The binder covers a patch of the target built mostly from loops, with one helix edge alongside. It is a mixed surface: exposed aromatic and aliphatic side chains sit among serines, acidic residues and open backbone groups, with arginines close by. The target is a dinitrogenase iron-molybdenum cofactor biosynthesis domain-containing protein from Planctomycetota, and the sequence shown may be only one domain of it. The binder is a 63-residue helical minibinder. Structures and binding effects on this page all come from a structure prediction model; none has been measured in a laboratory, and whether any of these designs really binds is unknown.

Target sequence: MKVAISVWQNKISSVFDFADKLLLIDLENGIEKSRKEITLTEQSGPERAARLRRLGVHVLICGAISRALAEMLTSSGIQVLSFLAGSTEQILAAYKTGNLSLPQYALPNVWVGAPRGFRRRRARRGRRR

Starting binder sequence: NHVSEAELQRIYDQYKPRFAAAMRAGDNPRIGALLVEIFPQVSDEQQIDKVDMFVDLRDELRQ

The two are predicted to dock like this:
Amino acid sequence: MKVAISVWQNKISSVFDFADKLLLIDLENGIEKSRKEITLTEQSGPERAARLRRLGVHVLICGAISRALAEMLTSSGIQVLSFLAGSTEQILAAYKTGNLSLPQYALPNVWVGAPRGFRRRRARRGRRR
Amino acid sequence: NHVSEAELQRIYDQYKPRFAAAMRAGDNPRIGALLVEIFPQVSDEQQIDKVDMFVDLRDELRQ
């Protein structure tokens, strides 16, 4: 499984639409097999979505993200875990243990409801919560 | 947390020149930091609206 984390100076970058770097991590059964940092040169949402698809990304972990870019990614089958903040390694460890929904990983003053947007695709959920 | 439309416009007017300058400089980390300064001043839905708005501004300036 390939996980992409938008990063800047060892932390999750604040807004994915304006991120310059991705950390790509190959995980197998929760074990990191390899990692590589790449530079995102694509500046538009559609170009970024196409790049992540070509990279074979299954999960994106990032800060804030525009609605259009998030939809393009989720429509491509990429899970988007967004509105997160913290050190790259703390976030990765929390991802591996299923703890990213904890408030300490949310962007400052963002209500924790954003992490609950961890859906893989639009479901046939007609129910409101 | 949901602020009025007048307050939203005031926040936008305050930040727009700084966004434009950072965009002209190609300073993506600065653009992100400016958006995060806005986040506690608005509701969660409004935070996403502001991200959308400044992405649109960037795309217009690239023309």
């Amino acid at each position: 499984m390939k996980v992409a984390i938008s990063v800047w100076q060892n932390k999750i970058s604040s807004v994915f639409d304006f991120a310059d770097k991705l950390l790509l991590i190959d995980l197998e059964n929760g074990i990191e097999k390899s990692r590589k940092e790449i530079t995102l040169t694509e500046q538009s949402g559609p170009e970024r979505a196409a790049r992540l698809r070509r990279l074979g990304v299954h999960v994106l972990i990032c800060g804030a993200i525009s609605r259009a870019l998030a939809e393009m990614l989720t429509s491509s089958g990429i899970q988007v875990l967004s509105f997160l903040a913290g050190s790259t390694e703390q976030i990765l460890a929390a991802y591996k243990t299923g703890n990213l929904s904890l408030p300490q990983y949310a962007l400052p003053n963002v209500w924790v409801g954003a992490p609950r947007g961890f859906r893989r695709r639009r479901a046939r959920r007609g129910r409101r919560r | 947390n949901h602020v009025s439309e007048a307050e939203l416009q005031r926040i936008y007017d305050q930040y727009k020149p700084r966004f434009a300058a950072a965009m002209r400089a190609g300073d993506n980390p600065r653009i992100g930091a400016l958006l995060v300064e806005i986040f506690p001043q608005v509701s969660d839905e409004q935070q996403i609206d502001k991200v959308d708005m400044f992405v649109d501004l960037r795309d217009e300036l690239r023309q």

In the starting model, helix 2 of the binder lies over the target's loop residues. Its Ile31 and Leu35 pack on the target's Phe18, Pro29 packs on Trp8, and Phe39 packs on Ala64 and Leu107. Asn28 hydrogen-bonds to the target's Asp20 and Gln43. Helix 3 runs past the target's Arg67, where the binder's Asp49 and Asp52 both form salt bridges, while its Ile48 packs on Arg67 and Phe83 and its Val55 on Asp17 and Phe18. This starting design is the first reference; each mutant below is compared with the reference of the moment.

The first mutant carries three swaps in helix 3: aspartate in place of Gln47, valine in place of Ile48 and leucine in place of Val55. In the reference, Gln47 only grazes the target's Phe83, Asn109 and Val110, while Ile48 and Val55 make the packing contacts described above. The triple mutant is predicted to be detrimental, by a large margin, and the reference stays. The model settles on no reliable placement for it, so there are no new contacts to read, and the three swaps can't be told apart.

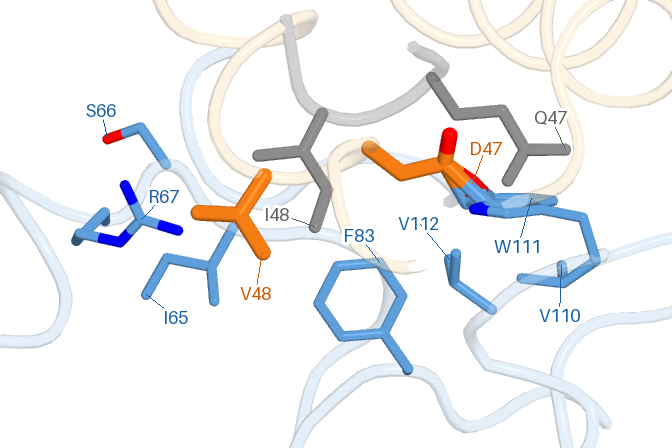
Aspartate in place of Gln47 and valine in place of Ile48, near the target's Arg67, Phe83 and Val110; old side chains are gray, new ones orange and target residues blue. Only one of the repeated predictions is pictured each time, with dashes for its possible hydrogen bonds; the description keeps to bonds found in a majority of the models.

The next mutant has a single swap in helix 3, phenylalanine in place of Asp52. Asp52 forms a salt bridge with the target's Arg67, packs against it, and its side chain hydrogen-bonds to that residue's backbone. Judged against the reference, the mutant's predicted hold on the target is much looser, and the swap is dropped. No dependable pose emerges. The likely reason is charge: phenylalanine can't pair with an arginine as an aspartate does.

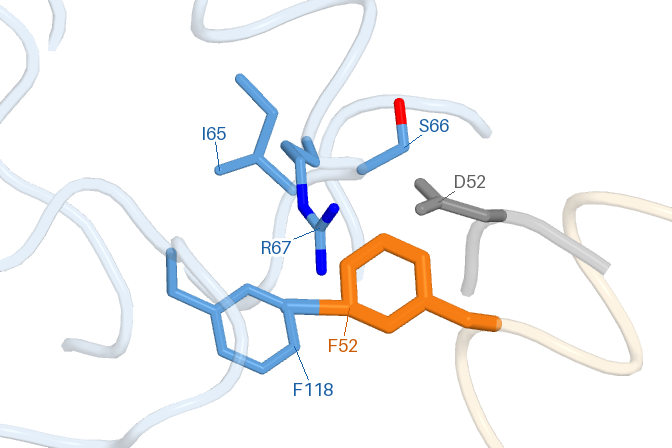
Phenylalanine in place of Asp52, with the target's Ile65, Ser66, Arg67 and Phe118.

Another single swap puts arginine in place of Leu35, in helix 2. Leu35 packs on the target's Val15 and Phe18. The log entry for this mutant reads: binder likely far looser than the reference, as predicted. The reference is unchanged. The model can't place the mutant with confidence; presumably a charged side chain is a poor replacement for leucine against two hydrophobic residues.

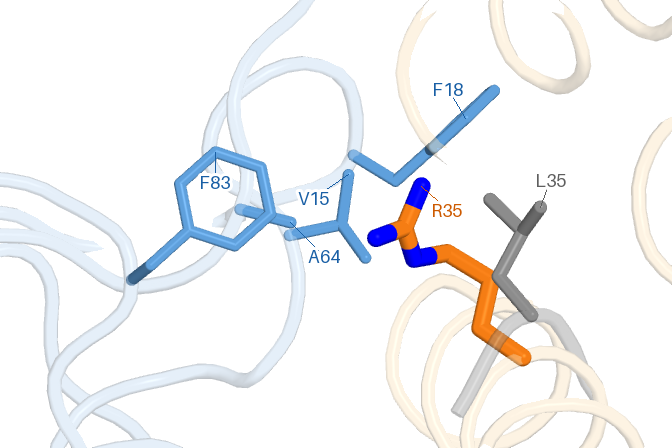
Arginine in place of Leu35, with the variant laid onto the earlier design's pose, near the target's Val15, Phe18, Ala64 and Phe83.

At the start of helix 3, phenylalanine goes in place of Asp44, whose side chain hydrogen-bonds to the backbone of the target's Trp111. This swap is predicted to enhance affinity for the target, and the mutant becomes the new reference. Phe44 packs on the target's Phe83 and Val110. Elsewhere, the binder's Met23 now packs on the target's Phe18, and the backbones of Gly32 and Val42 hydrogen-bond to the target's Ser14 and Asn109. A hydrophobic side chain facing hydrophobic neighbors probably more than repays the lost hydrogen bond.

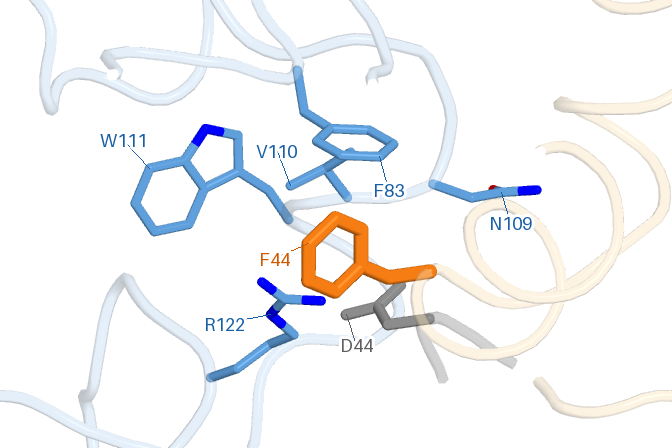
Phenylalanine in place of Asp44, near the target's Phe83, Val110 and Trp111.

Three swaps come together in the following mutant: tyrosine in place of Asn28, tyrosine in place of the new Phe44, and glutamate in place of Asp52. In the reference, Asn28 packs on the target's Phe18 and Asp20 and hydrogen-bonds to Asp20; Phe44 packs on Phe83 and Val110; Asp52 holds Arg67. The mutant is predicted to be strongly detrimental, and the reference stays. Its pose is unreliable, so nothing shows which swap is to blame. Glutamate keeps the negative charge, but its effect alone isn't tested here.

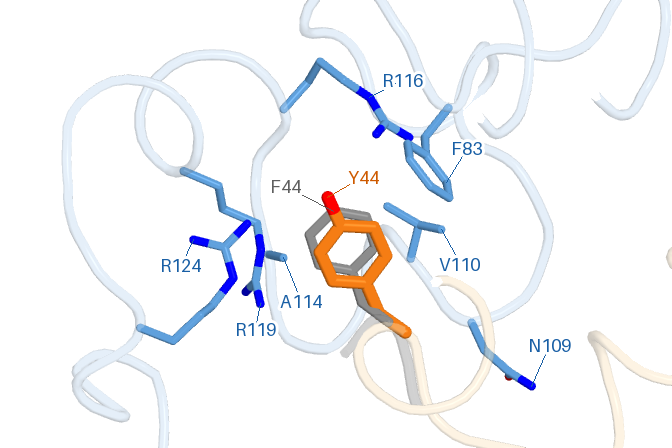
Tyrosine in place of Phe44, near the target's Phe83, Asn109 and Val110.

Serine in place of Phe39 is a lone swap in helix 2. Phe39 packs on the target's Val15, Ala64 and Leu107, and its backbone hydrogen-bonds to Asn109. Against the reference, this mutant's grip on the target is predicted to be much looser, and it isn't carried forward. The model finds no trustworthy pose. Serine is small and polar, so the likely loss is the hydrophobic packing that the phenylalanine ring provides.

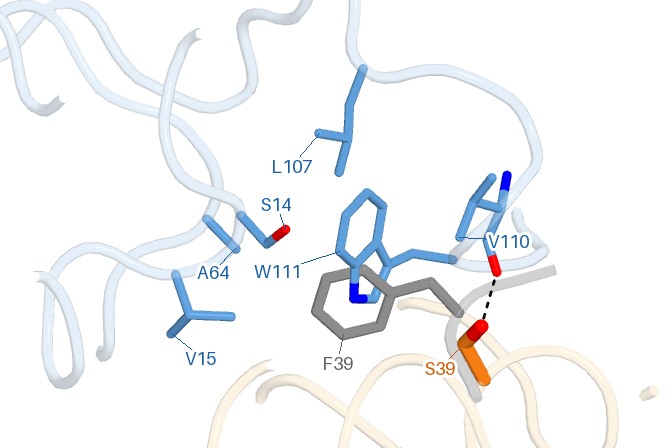
Serine in place of Phe39, near the target's Val15, Ala64 and Leu107.

Also in helix 2, glutamine goes in place of Gly32, which touches the target only through a backbone hydrogen bond to Ser14. Logged outcome: binder likely tighter than the reference, by prediction. The mutant is the new reference. The Gln32 side chain hydrogen-bonds to the target's Ser13 and to the backbones of Ser14, Val15 and Phe18, and packs on Val15 and Phe18. Glycine has no side chain to offer, so the gain plausibly comes from a longer, polar one facing open backbone groups.

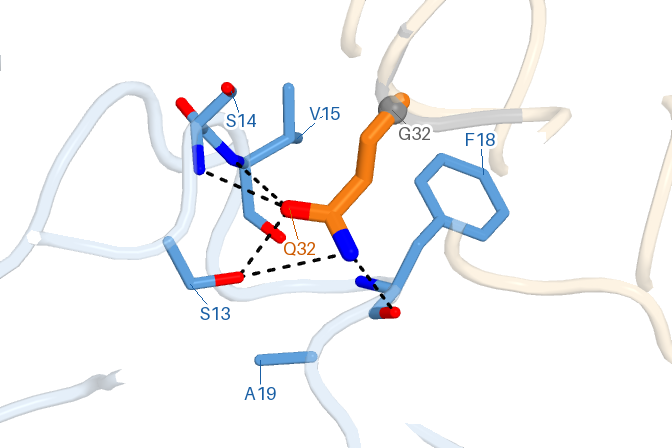
Glutamine in place of Gly32, near the target's Ser13, Ser14, Val15 and Phe18.

Position 35 comes up again, now with tyrosine in place of Leu35, which still packs on the target's Val15 and Phe18. The swap is predicted to be neutral with respect to affinity, and the reference keeps its leucine. Tyr35 packs on the same two residues. The neighboring Gln32 shifts its contacts a little, losing those to Val15 while gaining packing on Ser13 and a backbone hydrogen bond to Ser14. An aromatic ring seems able to stand in for leucine here.

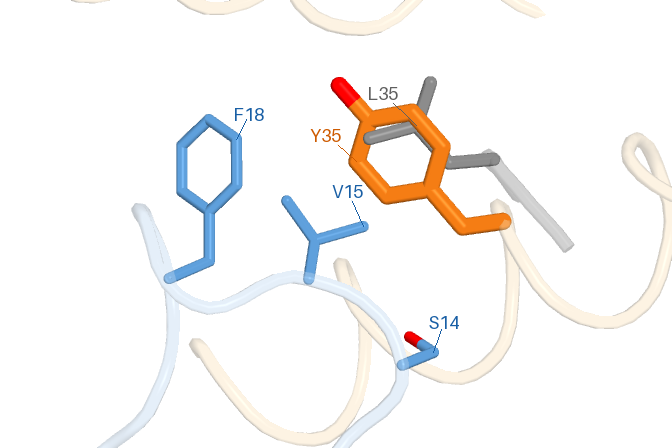
Tyrosine in place of Leu35, near the target's Ser14, Val15 and Phe18.

Another triple mutant has valine in place of Ile31 in helix 2, with methionine in place of Lys50 and alanine in place of Arg62 in helix 3. Ile31 packs on the target's Phe18, Lys50 has no steady contact, and Arg62 only brushes Gln43. The combination is predicted to be beneficial, by a large margin, and becomes the new reference. Yet the contacts hardly change: Val31 still packs on Phe18, Met50 and Ala62 hold nothing steadily, and the binder's Arg58 now sits near the target's Arg48, a like charge. The contacts don't explain the gain. Removing two positive charges from a binder facing an arginine-rich target may help, but the swaps aren't separated.

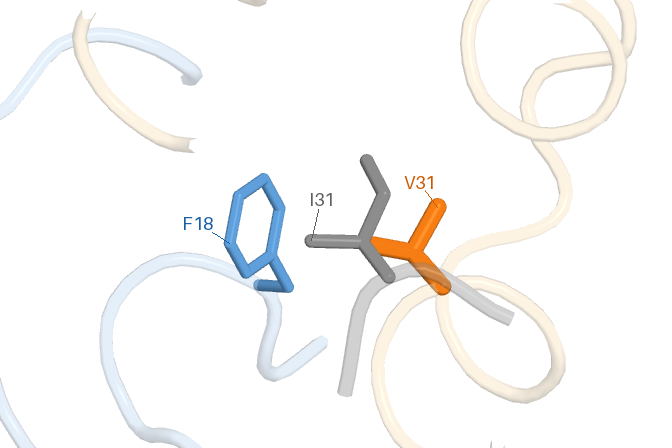
Valine in place of Ile31, beside the target's Phe18.

In helix 1, lysine goes in place of Gln9, a residue with no steady target contact. Compared with the reference, the mutant's predicted hold is neither firmer nor looser, and the reference stays. Lys9 makes no steady contact either, which fits a position outside the working interface.

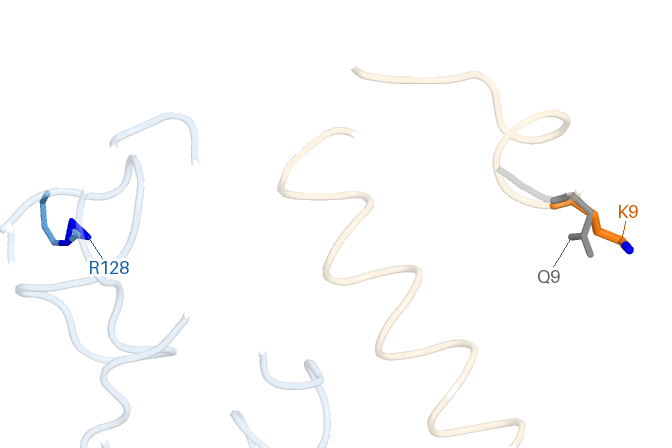
Lysine in place of Gln9, with the target's Arg128.

Further along helix 1, arginine goes in place of Met23, which packs on the target's Phe18. The log gives this mutant as likely on par with the reference, again a prediction, so it isn't adopted. Arg23 hydrogen-bonds to the target's Gln43 instead, and the binder's Phe19 moves into packing contact with Phe18. These new contacts probably offset the lost one.

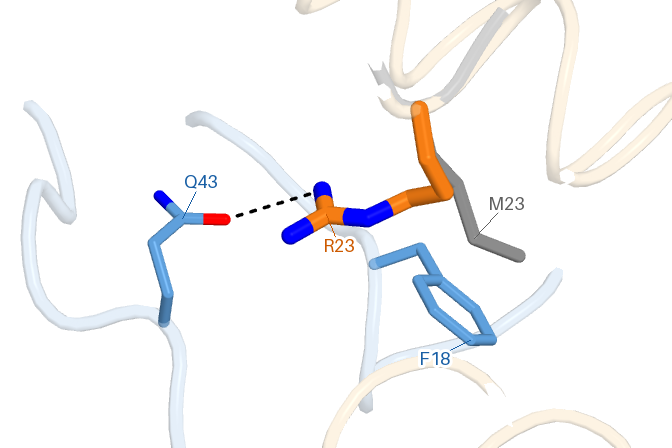
Arginine in place of Met23, near the target's Phe18 and Gln43.

The following mutant changes helix 3 at three places: lysine in place of Ile48, arginine in place of Phe54 and leucine in place of Val55. Ile48 packs on the target's Arg67 and Phe83, Phe54 grazes Phe18, and Val55 packs on Asp17 and Phe18. Together the swaps are predicted to reduce affinity sharply, and the reference stands. No pose is reliable enough to interpret. Lysine beside Arg67 would bring like charges together, one possible reason among several.

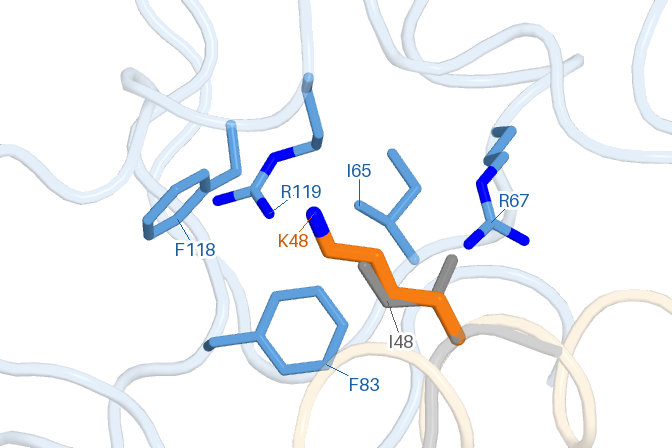
Lysine in place of Ile48, with the variant laid onto the earlier design's pose, near the target's Arg67 and Phe83.

Next come phenylalanine in place of Leu35, isoleucine in place of Glu45 and serine in place of Val55. Leu35 and Val55 make their usual packing contacts, and Glu45, in helix 3, reaches the target's Arg67 through a backbone hydrogen bond. The prediction for this mutant is inconsequential, and the reference doesn't change. Phe35 packs on Val15 and Phe18 as leucine does, Ile45 only skims Arg67, and Ser55 hydrogen-bonds to Asp17. Asn28 trades its hydrogen bond to the backbone of Phe18 for one to Gln43, and the binder's Val51 packs on Ile65. Small gains and losses appear to balance.

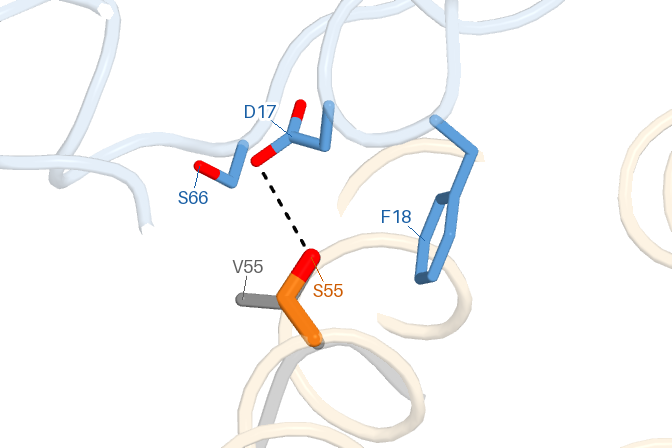
Serine in place of Val55, near the target's Asp17, Phe18 and Ser66.

Valine in place of Glu5, tyrosine in place of Phe44 and methionine in place of Val55 make up another mutant. Glu5, in helix 1, has no steady contact; Phe44 packs on the target's Phe83 and Val110, and Val55 on Asp17 and Phe18. Set against the reference, its predicted hold is much looser, and it is set aside. Oddly, Tyr44 and Met55 keep the same packing partners, and Asn28 even gains a hydrogen bond to Gln43. The contacts don't account for the drop, and no single swap can be blamed.

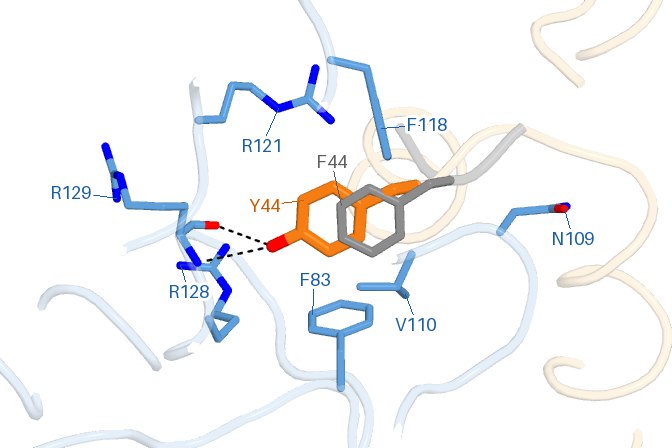
Tyrosine in place of Phe44, near the target's Phe83, Asn109 and Val110.

Position 52 returns with leucine in place of Asp52, the residue that pairs with the target's Arg67. Log entry: binder likely far looser than the reference, on the model's prediction. The reference keeps its aspartate. There is no dependable pose. As with phenylalanine, the probable cause is the loss of the negative charge opposite an arginine.

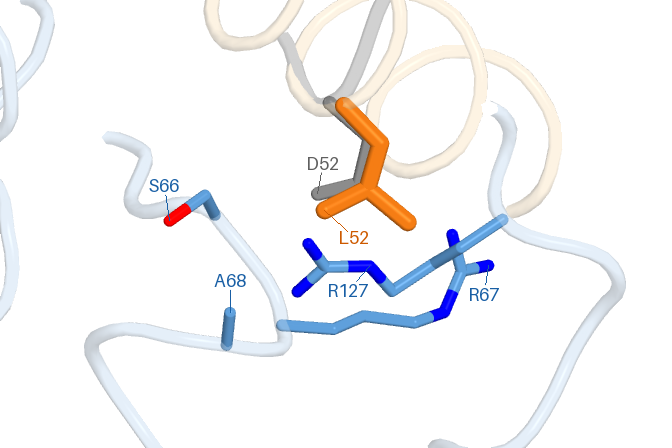
Leucine in place of Asp52, with the variant laid onto the earlier design's pose, near the target's Ser66 and Arg67.

Two swaps at the start of helix 2, aspartate in place of Asn28 and aspartate in place of Pro29, join leucine in place of Gln47. Asn28 contacts the target's Phe18 and Asp20, Pro29 packs on Trp8, and Gln47 only grazes its neighbors. The combination is predicted to reduce affinity, and the reference stays. The whole pose shifts. Asp28 now contacts Trp8, Ser13 and Ser14, Asp29 forms a salt bridge with Lys11, and Leu47 packs on Phe83. Meanwhile Val31 leaves Phe18, and Gln32 loses its hydrogen bonds to Ser13 and the backbone of Ser14. The new contacts apparently don't repay the old ones, though the swaps can't be separated.

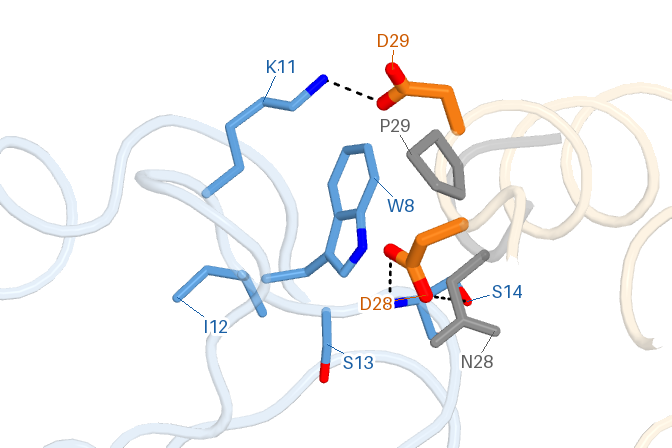
Aspartate in place of Asn28 and of Pro29, with the old binder laid onto the new pose, near the target's Trp8, Lys11, Ser13 and Ser14.

Serine in place of Glu45 is a single swap in helix 3, where the glutamate's backbone hydrogen-bonds to the target's Arg67. This mutant is predicted to be inconsequential, and the reference is unchanged. Ser45 lightly touches Arg67 and Arg122. The glutamate side chain makes no listed contact of its own, so it is likely that little is lost with it.

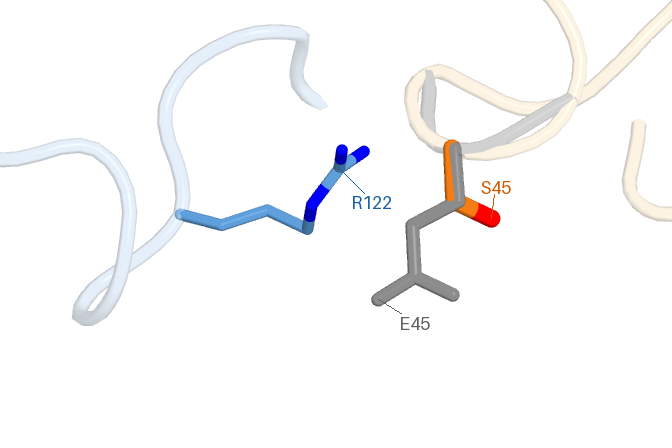
Serine in place of Glu45, with the old binder laid onto the new pose, near the target's Arg122.

The last mutant combines alanine in place of Phe19, methionine in place of Gln32 and serine in place of Phe44. Phe19 has no steady contact in the reference, Gln32 has its hydrogen bonds around the target's Ser13 to Phe18, and Phe44 packs on Phe83 and Val110. Its predicted hold is neither firmer nor looser than the reference's, so nothing is carried forward. Met32 packs on Val15, Phe18 and Ala19, while Ser44 barely reaches Val112. The binder's Phe54 now packs on Phe18, and Asn28 swaps its packing on Asp20 for a hydrogen bond to Gln43. Added packing may offset the lost contacts.

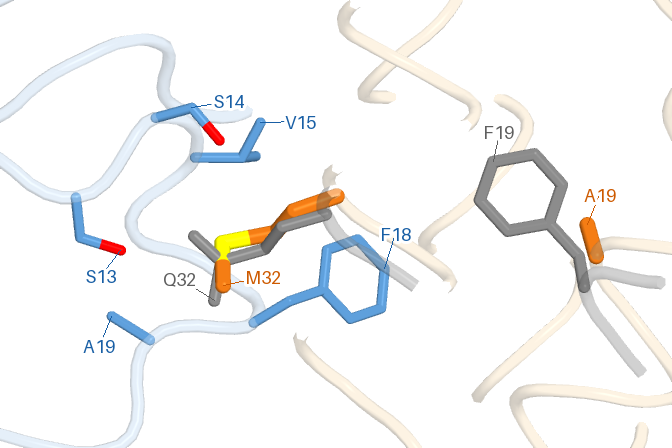
Methionine in place of Gln32 and alanine in place of Phe19, near the target's Ser13, Ser14, Val15 and Phe18.

The overall best is therefore the mutant with valine 31, methionine 50 and alanine 62, built on phenylalanine 44 and glutamine 32. Its predicted affinity is far better than the starting design's, and its modelled interface is confident.

Final binder sequence: NHVSEAELQRIYDQYKPRFAAAMRAGDNPRVQALLVEIFPQVSFEQQIDMVDMFVDLRDELAQ

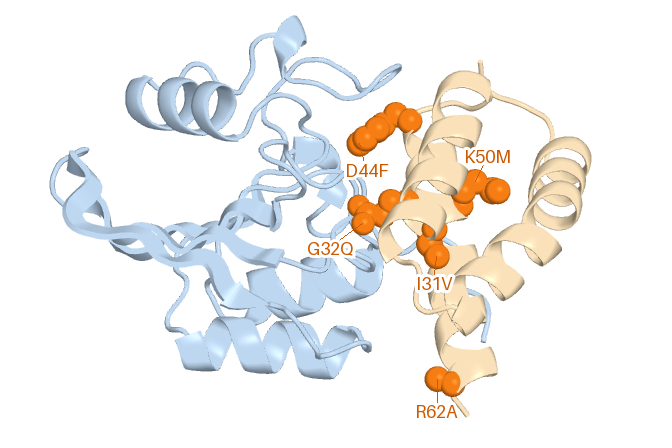
The whole final complex, with the target pale blue, the binder pale orange and the side chains that differ from the start shown as orange spheres.

What this target wants, as far as the predictions favor anything, is a hydrophobic helix 2 and an acidic anchor on helix 3. Position 35 needs a hydrophobic or aromatic side chain against the target's Val15 and Phe18: leucine and tyrosine score alike, phenylalanine is tolerated in company, and arginine is strongly disfavored. Position 39 favors phenylalanine over serine. Position 52 calls for aspartate opposite Arg67; phenylalanine and leucine each fail alone, while glutamate is untested alone. Position 32 gains from glutamine over glycine, and methionine may also serve. At position 44 phenylalanine beats aspartate, but serine holds level in one combination, and tyrosine appears only in mutants that do badly, so the need for that ring is uncertain. Positions 9, 23 and 45 look forgiving. Changes at 28, 29, 47, 48 and 55 call for caution: most mutants carrying them are predicted to do worse, but always alongside other swaps, and serine at 55 is tolerated in one. The clearest things to avoid are a positive charge at position 35 and the loss of the negative charge at position 52.